# Side-chain replacements in an antibody Fv designed against RlpA

The target is the probable endolytic peptidoglycan transglycosylase RlpA from Chitinophagaceae.

Target sequence: MRRLLITTVLFLVGLHLYGQKPANTNNKKGVASFYHDKFEGRRTATGEVFDNDKYTAACNKLQLGTYVKVTNAANGRIVYVRINDRMAANNQRLIDLASVAAEQLDFTDAGTTKVKLEIVSEKEGKMGILAQKEVFASPKNEF

Starting Fv, numbered sequentially along each chain: VH: QVQLTESGPGLVAPSQSLSITCTVSGFKLSRNRLHWVRQPPGKGLEWLVVIFSTGRPFYNSALKSRLSISKDNSKSQVFLKMNSLQTDDTAMYYCARLMQIYYWGQGTTLTVSS VL: DIELTQSPATLSVTPGDSVSLSCRASQSADFDLHWYQQKSHESPRLLIKYAFFGDSGIPSRFSGSGSGTDFTLSINSVETEDFGMYFCQQSYNFRLTFGGGTKLEIK

Predicted starting complex, target first:
Amino acid sequence: MRRLLITTVLFLVGLHLYGQKPANTNNKKGVASFYHDKFEGRRTATGEVFDNDKYTAACNKLQLGTYVKVTNAANGRIVYVRINDRMAANNQRLIDLASVAAEQLDFTDAGTTKVKLEIVSEKEGKMGILAQKEVFASPKNEF
Amino acid sequence: QVQLTESGPGLVAPSQSLSITCTVSGFKLSRNRLHWVRQPPGKGLEWLVVIFSTGRPFYNSALKSRLSISKDNSKSQVFLKMNSLQTDDTAMYYCARLMQIYYWGQGTTLTVSS
Amino acid sequence: DIELTQSPATLSVTPGDSVSLSCRASQSADFDLHWYQQKSHESPRLLIKYAFFGDSGIPSRFSGSGSGTDFTLSINSVETEDFGMYFCQQSYNFRLTFGGGTKLEIK
Repeated sequence: MRRLLITTVLFLVGLHLYGQKPANTNNKKGVASFYHDKFEGRRTATGEVFDNDKYTAACNKLQLGTYVKVTNAANGRIVYVRINDRMAANNQRLIDLASVAAEQLDFTDAGTTKVKLEIVSEKEGKMGILAQKEVFASPKNEF
Repeated sequence: QVQLTESGPGLVAPSQSLSITCTVSGFKLSRNRLHWVRQPPGKGLEWLVVIFSTGRPFYNSALKSRLSISKDNSKSQVFLKMNSLQTDDTAMYYCARLMQIYYWGQGTTLTVSS
Repeated sequence: DIELTQSPATLSVTPGDSVSLSCRASQSADFDLHWYQQKSHESPRLLIKYAFFGDSGIPSRFSGSGSGTDFTLSINSVETEDFGMYFCQQSYNFRLTFGGGTKLEIK
């Protein structure tokens, strides 16, 4: 709760500092969290079955099917995900990630982090997700 | 080291039930999903079921009425049951972890014969 | 379910030949298509994951290509140890499916 309020204030202040028109609608800032394992097997807003090993996310502010590049503001790590779900209407978080994505962003111990979302093309999103599958192992699969 | 070991009855009569066990080491069933796959002699691989870390299963739709799966996280064991066995259920049965780093068990043979 | 159709069913070749094996999906699997080798009385061995990426220790003569519905496994200069069965498998859906296989045999 306290983390969400801090993130919201920083986001709004950043938009006003340059006296400019709203930035490109492709860029959003806010707090990210990740799905609890208990949600595996449940239906998402697109009718898909939620899978913590797929690079997907819930977001109330972006169209379902949108691909985004997520940057962790704390460490600069990035991940590509597809939006396929919604959160509760009163949820103040920007995005809830599948755990494989949160592990790549390296914030699962903290529980939340500040992120920037950039809307990307379907091609960039799919290729980014493919590259992630080559290199990155989920920590919960470790020996 | 990761290891998956299947154990089962070997030979079962038609119309009876199969119960086979996968025992795993080197990873936790509370954090990993597990698949069962079978292979009839000289034929291809057929996916049977996945059990998710939460215990929730999803079955091959053609076999769903005859299959059930459960697990015991503390014993690192997954249990597959199949009812109403027929001779065409004769196969090698594998448990497998099929993500990022892939591991297959050695398999256990089931023969369904009078 | 996503059906996978492999062709040809059998390839008879001489060591040193180069071959291509086909896997066609009934609907798009994006890049979530994997290739296995299986020799008699053995468990499947992963060769190629996500259409392109050789698994650890796989010889460079094995390569994969394709996306969506059409996928190819290529073996440059087949070696005697390469004879056996080859399967494709999709993981686009966690309800996994496998191709029927291609047998690579010595001519």

All structures and outcomes described here are computed predictions, and none comes from a measurement.

Step 1. Light-chain p.Tyr50Gly, in CDR-L2, gives a large predicted loss against the starting design, which serves as the first template. The tyrosine rests against Lys133 in a target helix, and with glycine no reliable pose emerges. An aromatic ring suits the long aliphatic stem of a lysine, and removing it probably leaves this helix poorly supported. The template is unchanged.

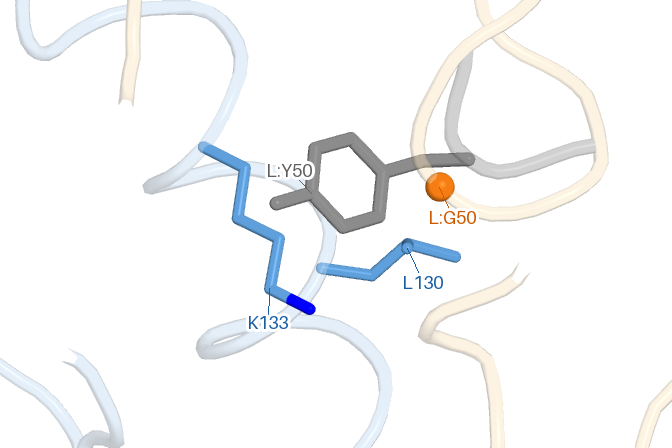
Light-chain p.Tyr50Gly near target Leu130 and Lys133, with the old side chain in gray, the new residue in orange and target residues in blue. Here and below, any dashes link polar atoms that lie close in one sampled model; the text goes by what most predictions agree on, which may be fewer bonds.

Step 2. Heavy-chain p.Ile101Leu, in CDR-H3, leaves predicted binding about level and is not kept. The isoleucine has no consistent partner, whereas leucine lies against target Phe136 and Pro139. Elsewhere, heavy-chain Tyr103 hydrogen-bonds to target Glu142, light-chain Lys49 hydrogen-bonds to the target Phe136 backbone, and light-chain Phe53 meets target Ala137. However, heavy-chain Arg33 loses its salt bridge to target Asp53, which may offset these additions.

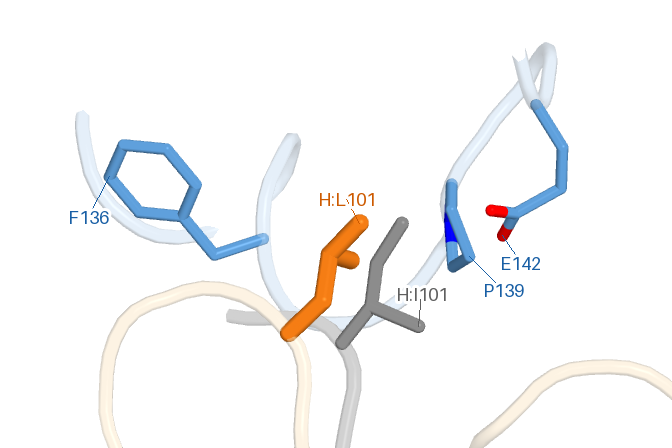
Heavy-chain p.Ile101Leu near target Phe136, Pro139 and Glu142, with the old binder overlaid on the new pose.

Step 3. With heavy-chain p.Arg33His, in CDR-H1, the modelled interaction gets much weaker. The arginine forms salt bridges with Glu40, Asp51 and Asp53, an acidic cluster on the target's loops, and the variant cannot be placed with confidence. Histidine is shorter and mostly uncharged at neutral pH, so it likely lacks both the reach and the charge this cluster calls for. Arg33 stays.

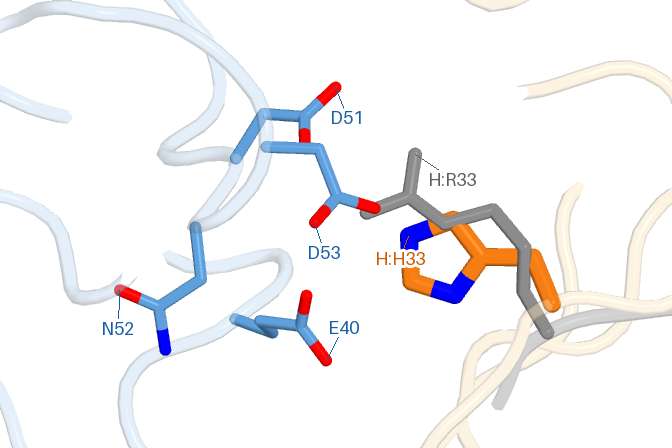
Heavy-chain p.Arg33His near target Glu40, Asp51, Asn52 and Asp53, with the variant overlaid on the earlier design's pose.

Step 4. Heavy-chain p.Ser53Lys, in CDR-H2, gives a predicted gain. The serine only grazes Asp37 in a target helix, while the lysine forms a salt bridge with it. A longer, positively charged side chain appears to turn a marginal contact into a useful one. This variant becomes the template.

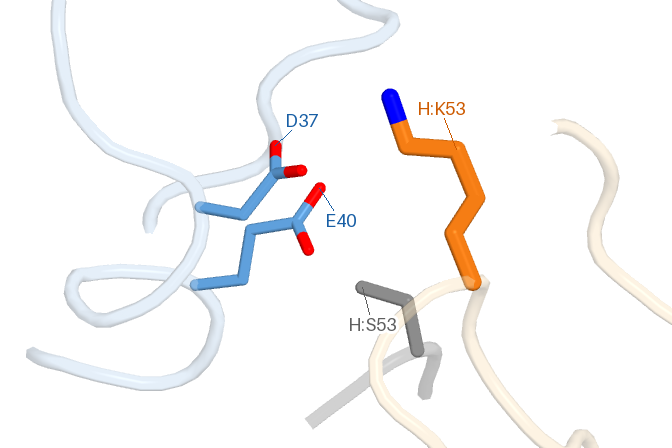
Heavy-chain p.Ser53Lys near target Asp37 and Glu40.

Step 5. Light-chain p.Asn93Glu, in CDR-L3, makes no clear difference to predicted binding. Neither side chain holds a lasting contact with the target, so the added negative charge has no evident partner. Heavy-chain Ile101 settles against target Pro139 without apparent benefit, and the replacement is dropped.

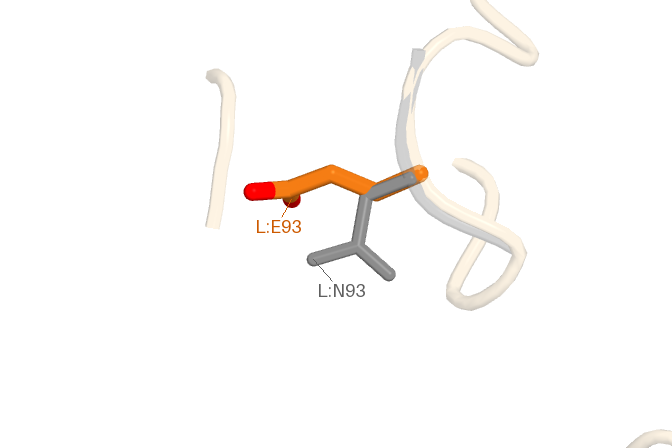
Light-chain p.Asn93Glu, with no target residue near enough to be drawn.

Step 6. The variant carrying heavy-chain p.Arg33Phe, in CDR-H1, is predicted to bind far worse and is discarded. The arginine bridges target Glu40, Asp51 and Asp53 and also lies against Asp53, but phenylalanine yields no dependable pose. The ring offers bulk with no charge or hydrogen-bond donor. Together with step 3, this suggests that the cluster needs a long, positively charged partner.

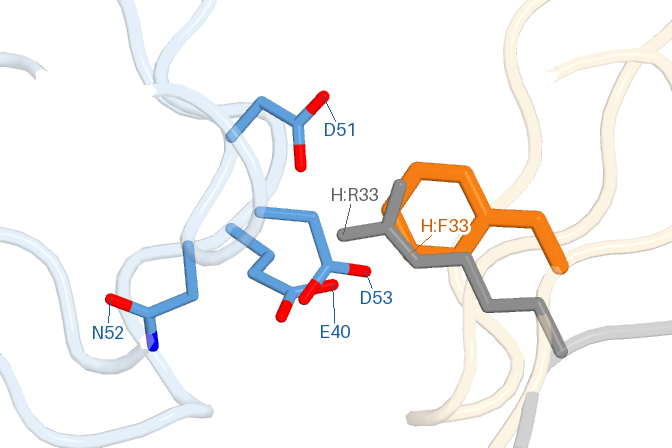
Heavy-chain p.Arg33Phe near target Glu40, Asp51, Asn52 and Asp53.

Step 7. A large predicted loss follows light-chain p.Asp32Asn, in CDR-L1. The aspartate forms salt bridges with target Lys54, in a loop, and target Lys133, in a helix. Asparagine retains only a hydrogen bond to Lys133. Because the two side chains are nearly the same size and shape, the missing negative charge is the likely cause. The template keeps Asp32.

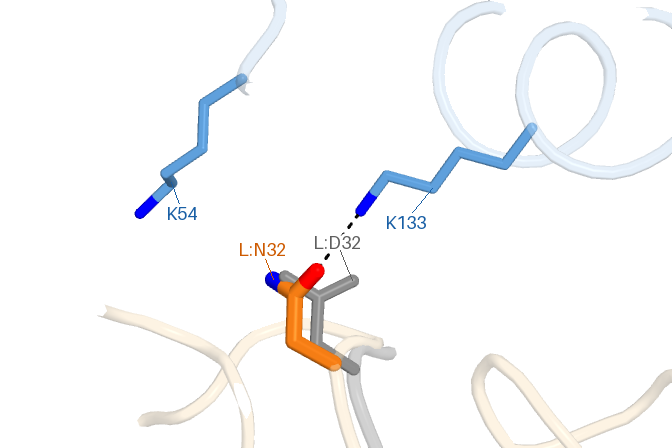
Light-chain p.Asp32Asn near target Lys54 and Lys133.

Step 8. Heavy-chain p.Phe58Val, in CDR-H2, makes the modelled interaction weaker and is not adopted. The phenylalanine covers Gly41 in a target strand, whereas valine makes no stable contact. Glycine leaves its backbone open to a flat ring, and valine, although also hydrophobic, is probably too short to reach it.

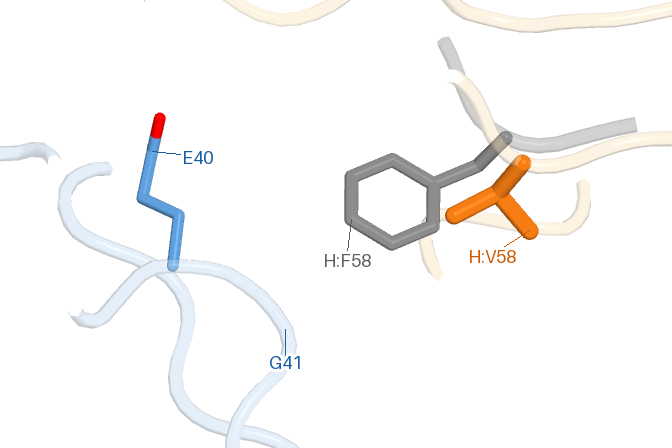
Heavy-chain p.Phe58Val near target Glu40 and Gly41.

Step 9. Predicted binding is essentially unchanged by heavy-chain p.Arg31His, in CDR-H1. The arginine merely brushes target Asn141, while the histidine ring sits against it, and heavy-chain Ile101 again meets target Pro139. The exchange that is so costly at heavy-chain position 33 is tolerated here, presumably because this arginine has no salt bridge to lose. The template stands.

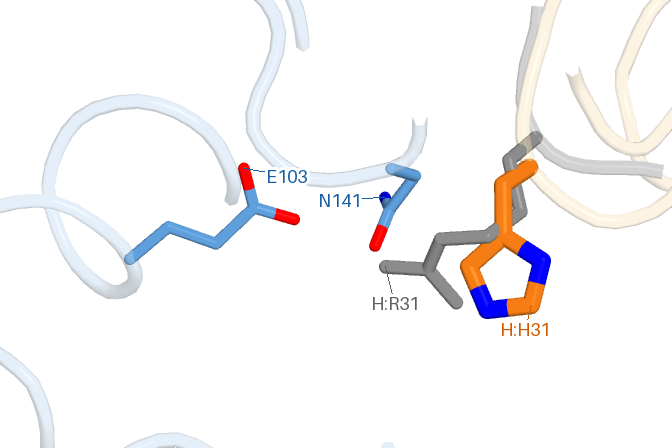
Heavy-chain p.Arg31His near target Glu103 and Asn141.

Step 10. Heavy-chain p.Gly26Tyr, in CDR-H1, is neutral in the predictions and is not carried forward. The glycine only skims target Glu142 and Phe143. Tyrosine rests on Phe143, and the contact between heavy-chain Ile101 and target Pro139 appears once more. Phe143 ends the target sequence and may be too mobile for an aromatic pairing to add much.

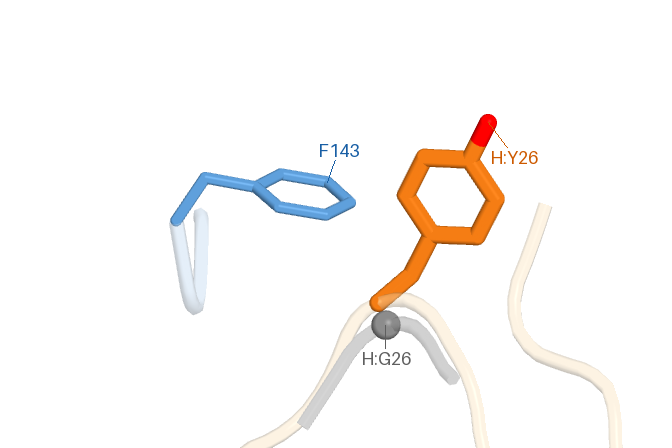
Heavy-chain p.Gly26Tyr near target Phe143.

Step 11. With heavy-chain p.Phe52Leu, in CDR-H2, the Fv is predicted to bind better, and this variant becomes the template. The phenylalanine presses against target Glu40, which the leucine hardly reaches. Other heavy-chain residues gain contacts: Arg56 with target Gly41, Met99 with target Phe136 and Ile101 with target Pro139. The smaller side chain may let the surrounding loops seat more closely. The Ile101 contact alone is an unlikely explanation, since it also arises in steps 5, 9 and 10 without a gain.

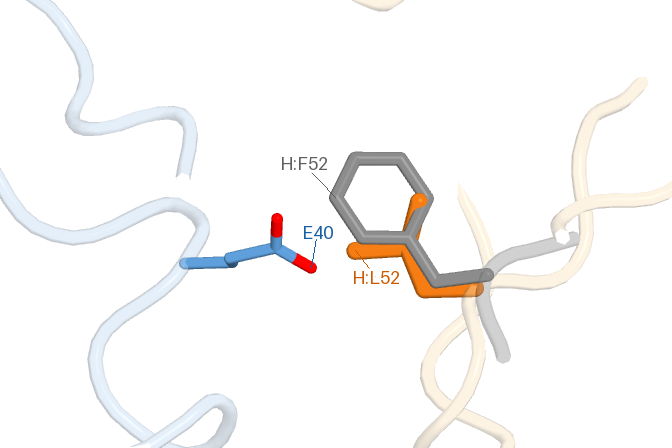
Heavy-chain p.Phe52Leu near target Glu40.

Step 12. Heavy-chain p.Ile101Arg, in CDR-H3, brings neither a predicted gain nor a loss. In the current template the isoleucine lies on target Pro139, whereas arginine makes only glancing contact with target Ala137, Pro139 and Glu142 and forms no salt bridge. As leucine is also tolerated in step 2, this position seems to contribute little. Ile101 is retained.

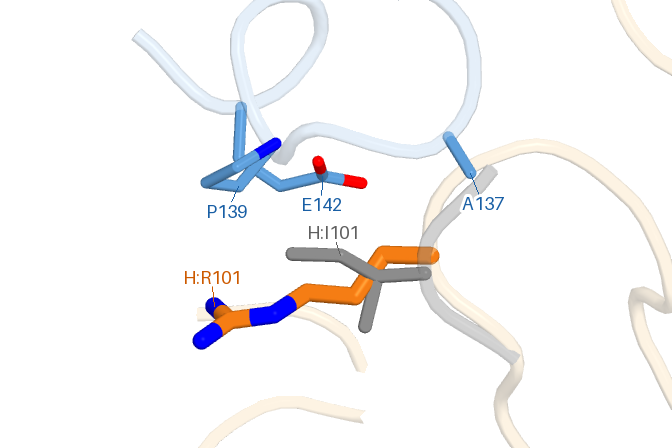
Heavy-chain p.Ile101Arg near target Ala137, Pro139 and Glu142.

Step 13. The modelled interaction stays about as strong with heavy-chain p.Arg56Ile, in CDR-H2. The arginine hydrogen-bonds to the backbone of target Glu40 and rests on target Gly41, while isoleucine only just reaches Glu40. The contacts do not explain why giving these up costs so little, but the outcome cautions against crediting Arg56 for step 11. The replacement is not kept.

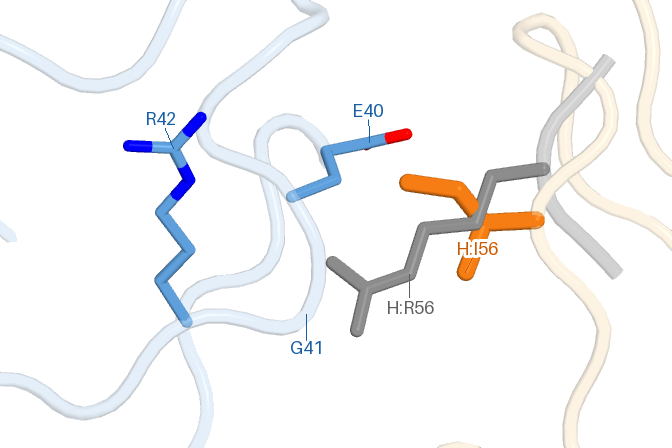
Heavy-chain p.Arg56Ile near target Glu40, Gly41 and Arg42.

Step 14. Heavy-chain p.Gln100Arg, in CDR-H3, is predicted to bind about as well as the template, which remains in place. The glutamine lies against target Phe136 and Pro139. Arginine keeps the Phe136 contact and adds a salt bridge to target Glu103 and a hydrogen bond to the target Asn141 backbone. It gives up Pro139, however, and light-chain Tyr50 parts from target Ala137, so the new polar contacts may only compensate for the lost packing.

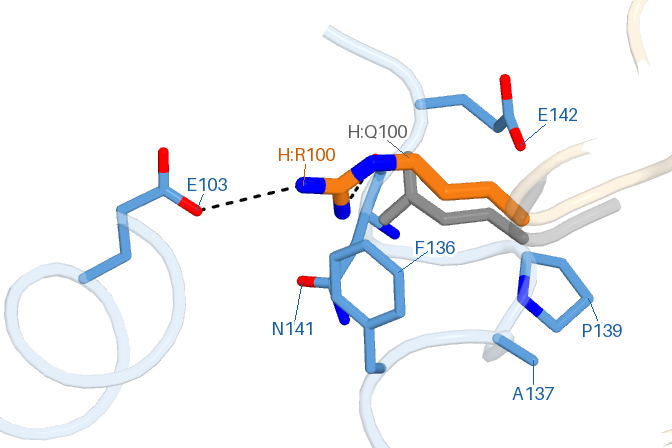
Heavy-chain p.Gln100Arg near target Glu103, Phe136, Pro139 and Asn141.

Step 15. Light-chain p.Phe94Pro, in CDR-L3, produces a large predicted loss and is rejected. The phenylalanine spans target Glu40, Val49 and Asp51, whereas proline reaches only Val49, and the pose shifts. Heavy-chain Leu52 and Arg56 move against target Glu40, but heavy-chain Lys53 loses its salt bridge to target Asp37. The contacts of heavy-chain Arg56 with target Gly41 and heavy-chain Met99 with target Phe136 also disappear. The ring probably helps set the Fv's orientation, although proline's constraint on the backbone may contribute as well.

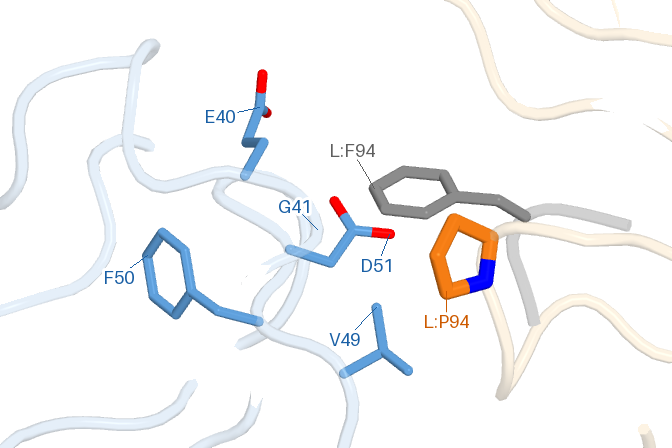
Light-chain p.Phe94Pro near target Glu40, Gly41, Val49, Phe50 and Asp51.

The best design overall is the template from step 11, carrying heavy-chain p.Ser53Lys/p.Phe52Leu. It is predicted to bind far better than the starting Fv, and its interface is modelled with confidence.

Final Fv: VH: QVQLTESGPGLVAPSQSLSITCTVSGFKLSRNRLHWVRQPPGKGLEWLVVILKTGRPFYNSALKSRLSISKDNSKSQVFLKMNSLQTDDTAMYYCARLMQIYYWGQGTTLTVSS VL: DIELTQSPATLSVTPGDSVSLSCRASQSADFDLHWYQQKSHESPRLLIKYAFFGDSGIPSRFSGSGSGTDFTLSINSVETEDFGMYFCQQSYNFRLTFGGGTKLEIK

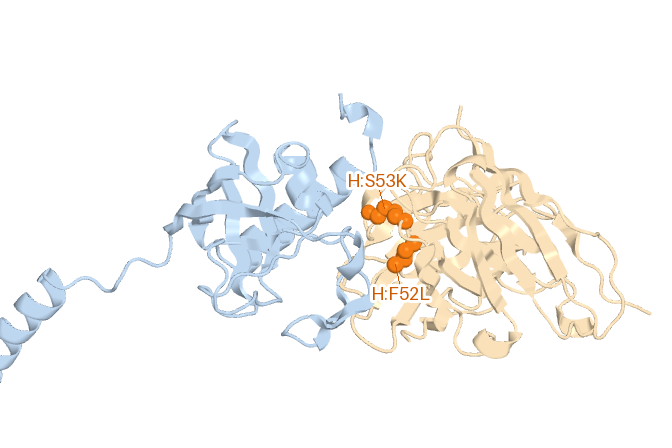
The whole final complex, with the target in pale blue, the binder in pale orange and side chains that differ from the start as orange spheres.

The predictions favor a binder that matches this target's charges. The target's acidic residues call for long, positive side chains: heavy-chain Arg33 for Glu40, Asp51 and Asp53, and heavy-chain Lys53 for Asp37. Target Lys54 and Lys133 call for a negative charge, supplied by light-chain Asp32.

Around these pairs, the predictions favor aromatic rings at light-chain Tyr50 against target Lys133, light-chain Phe94 over target Glu40, Val49 and Asp51, and heavy-chain Phe58 over target Gly41. Light-chain Phe31, Phe52 and Phe53 also cover target Leu130, though their contribution is untested. At heavy-chain position 52, beside target Glu40, leucine is preferred to the bulkier phenylalanine.

The changes to avoid are neutralizing heavy-chain Arg33 or light-chain Asp32 and shrinking light-chain Tyr50, light-chain Phe94 or heavy-chain Phe58. Heavy-chain positions 26, 31, 56, 100 and 101 and light-chain position 93 tolerate the replacements tried, but adding contacts along the target's C-terminal stretch brings no predicted gain by itself.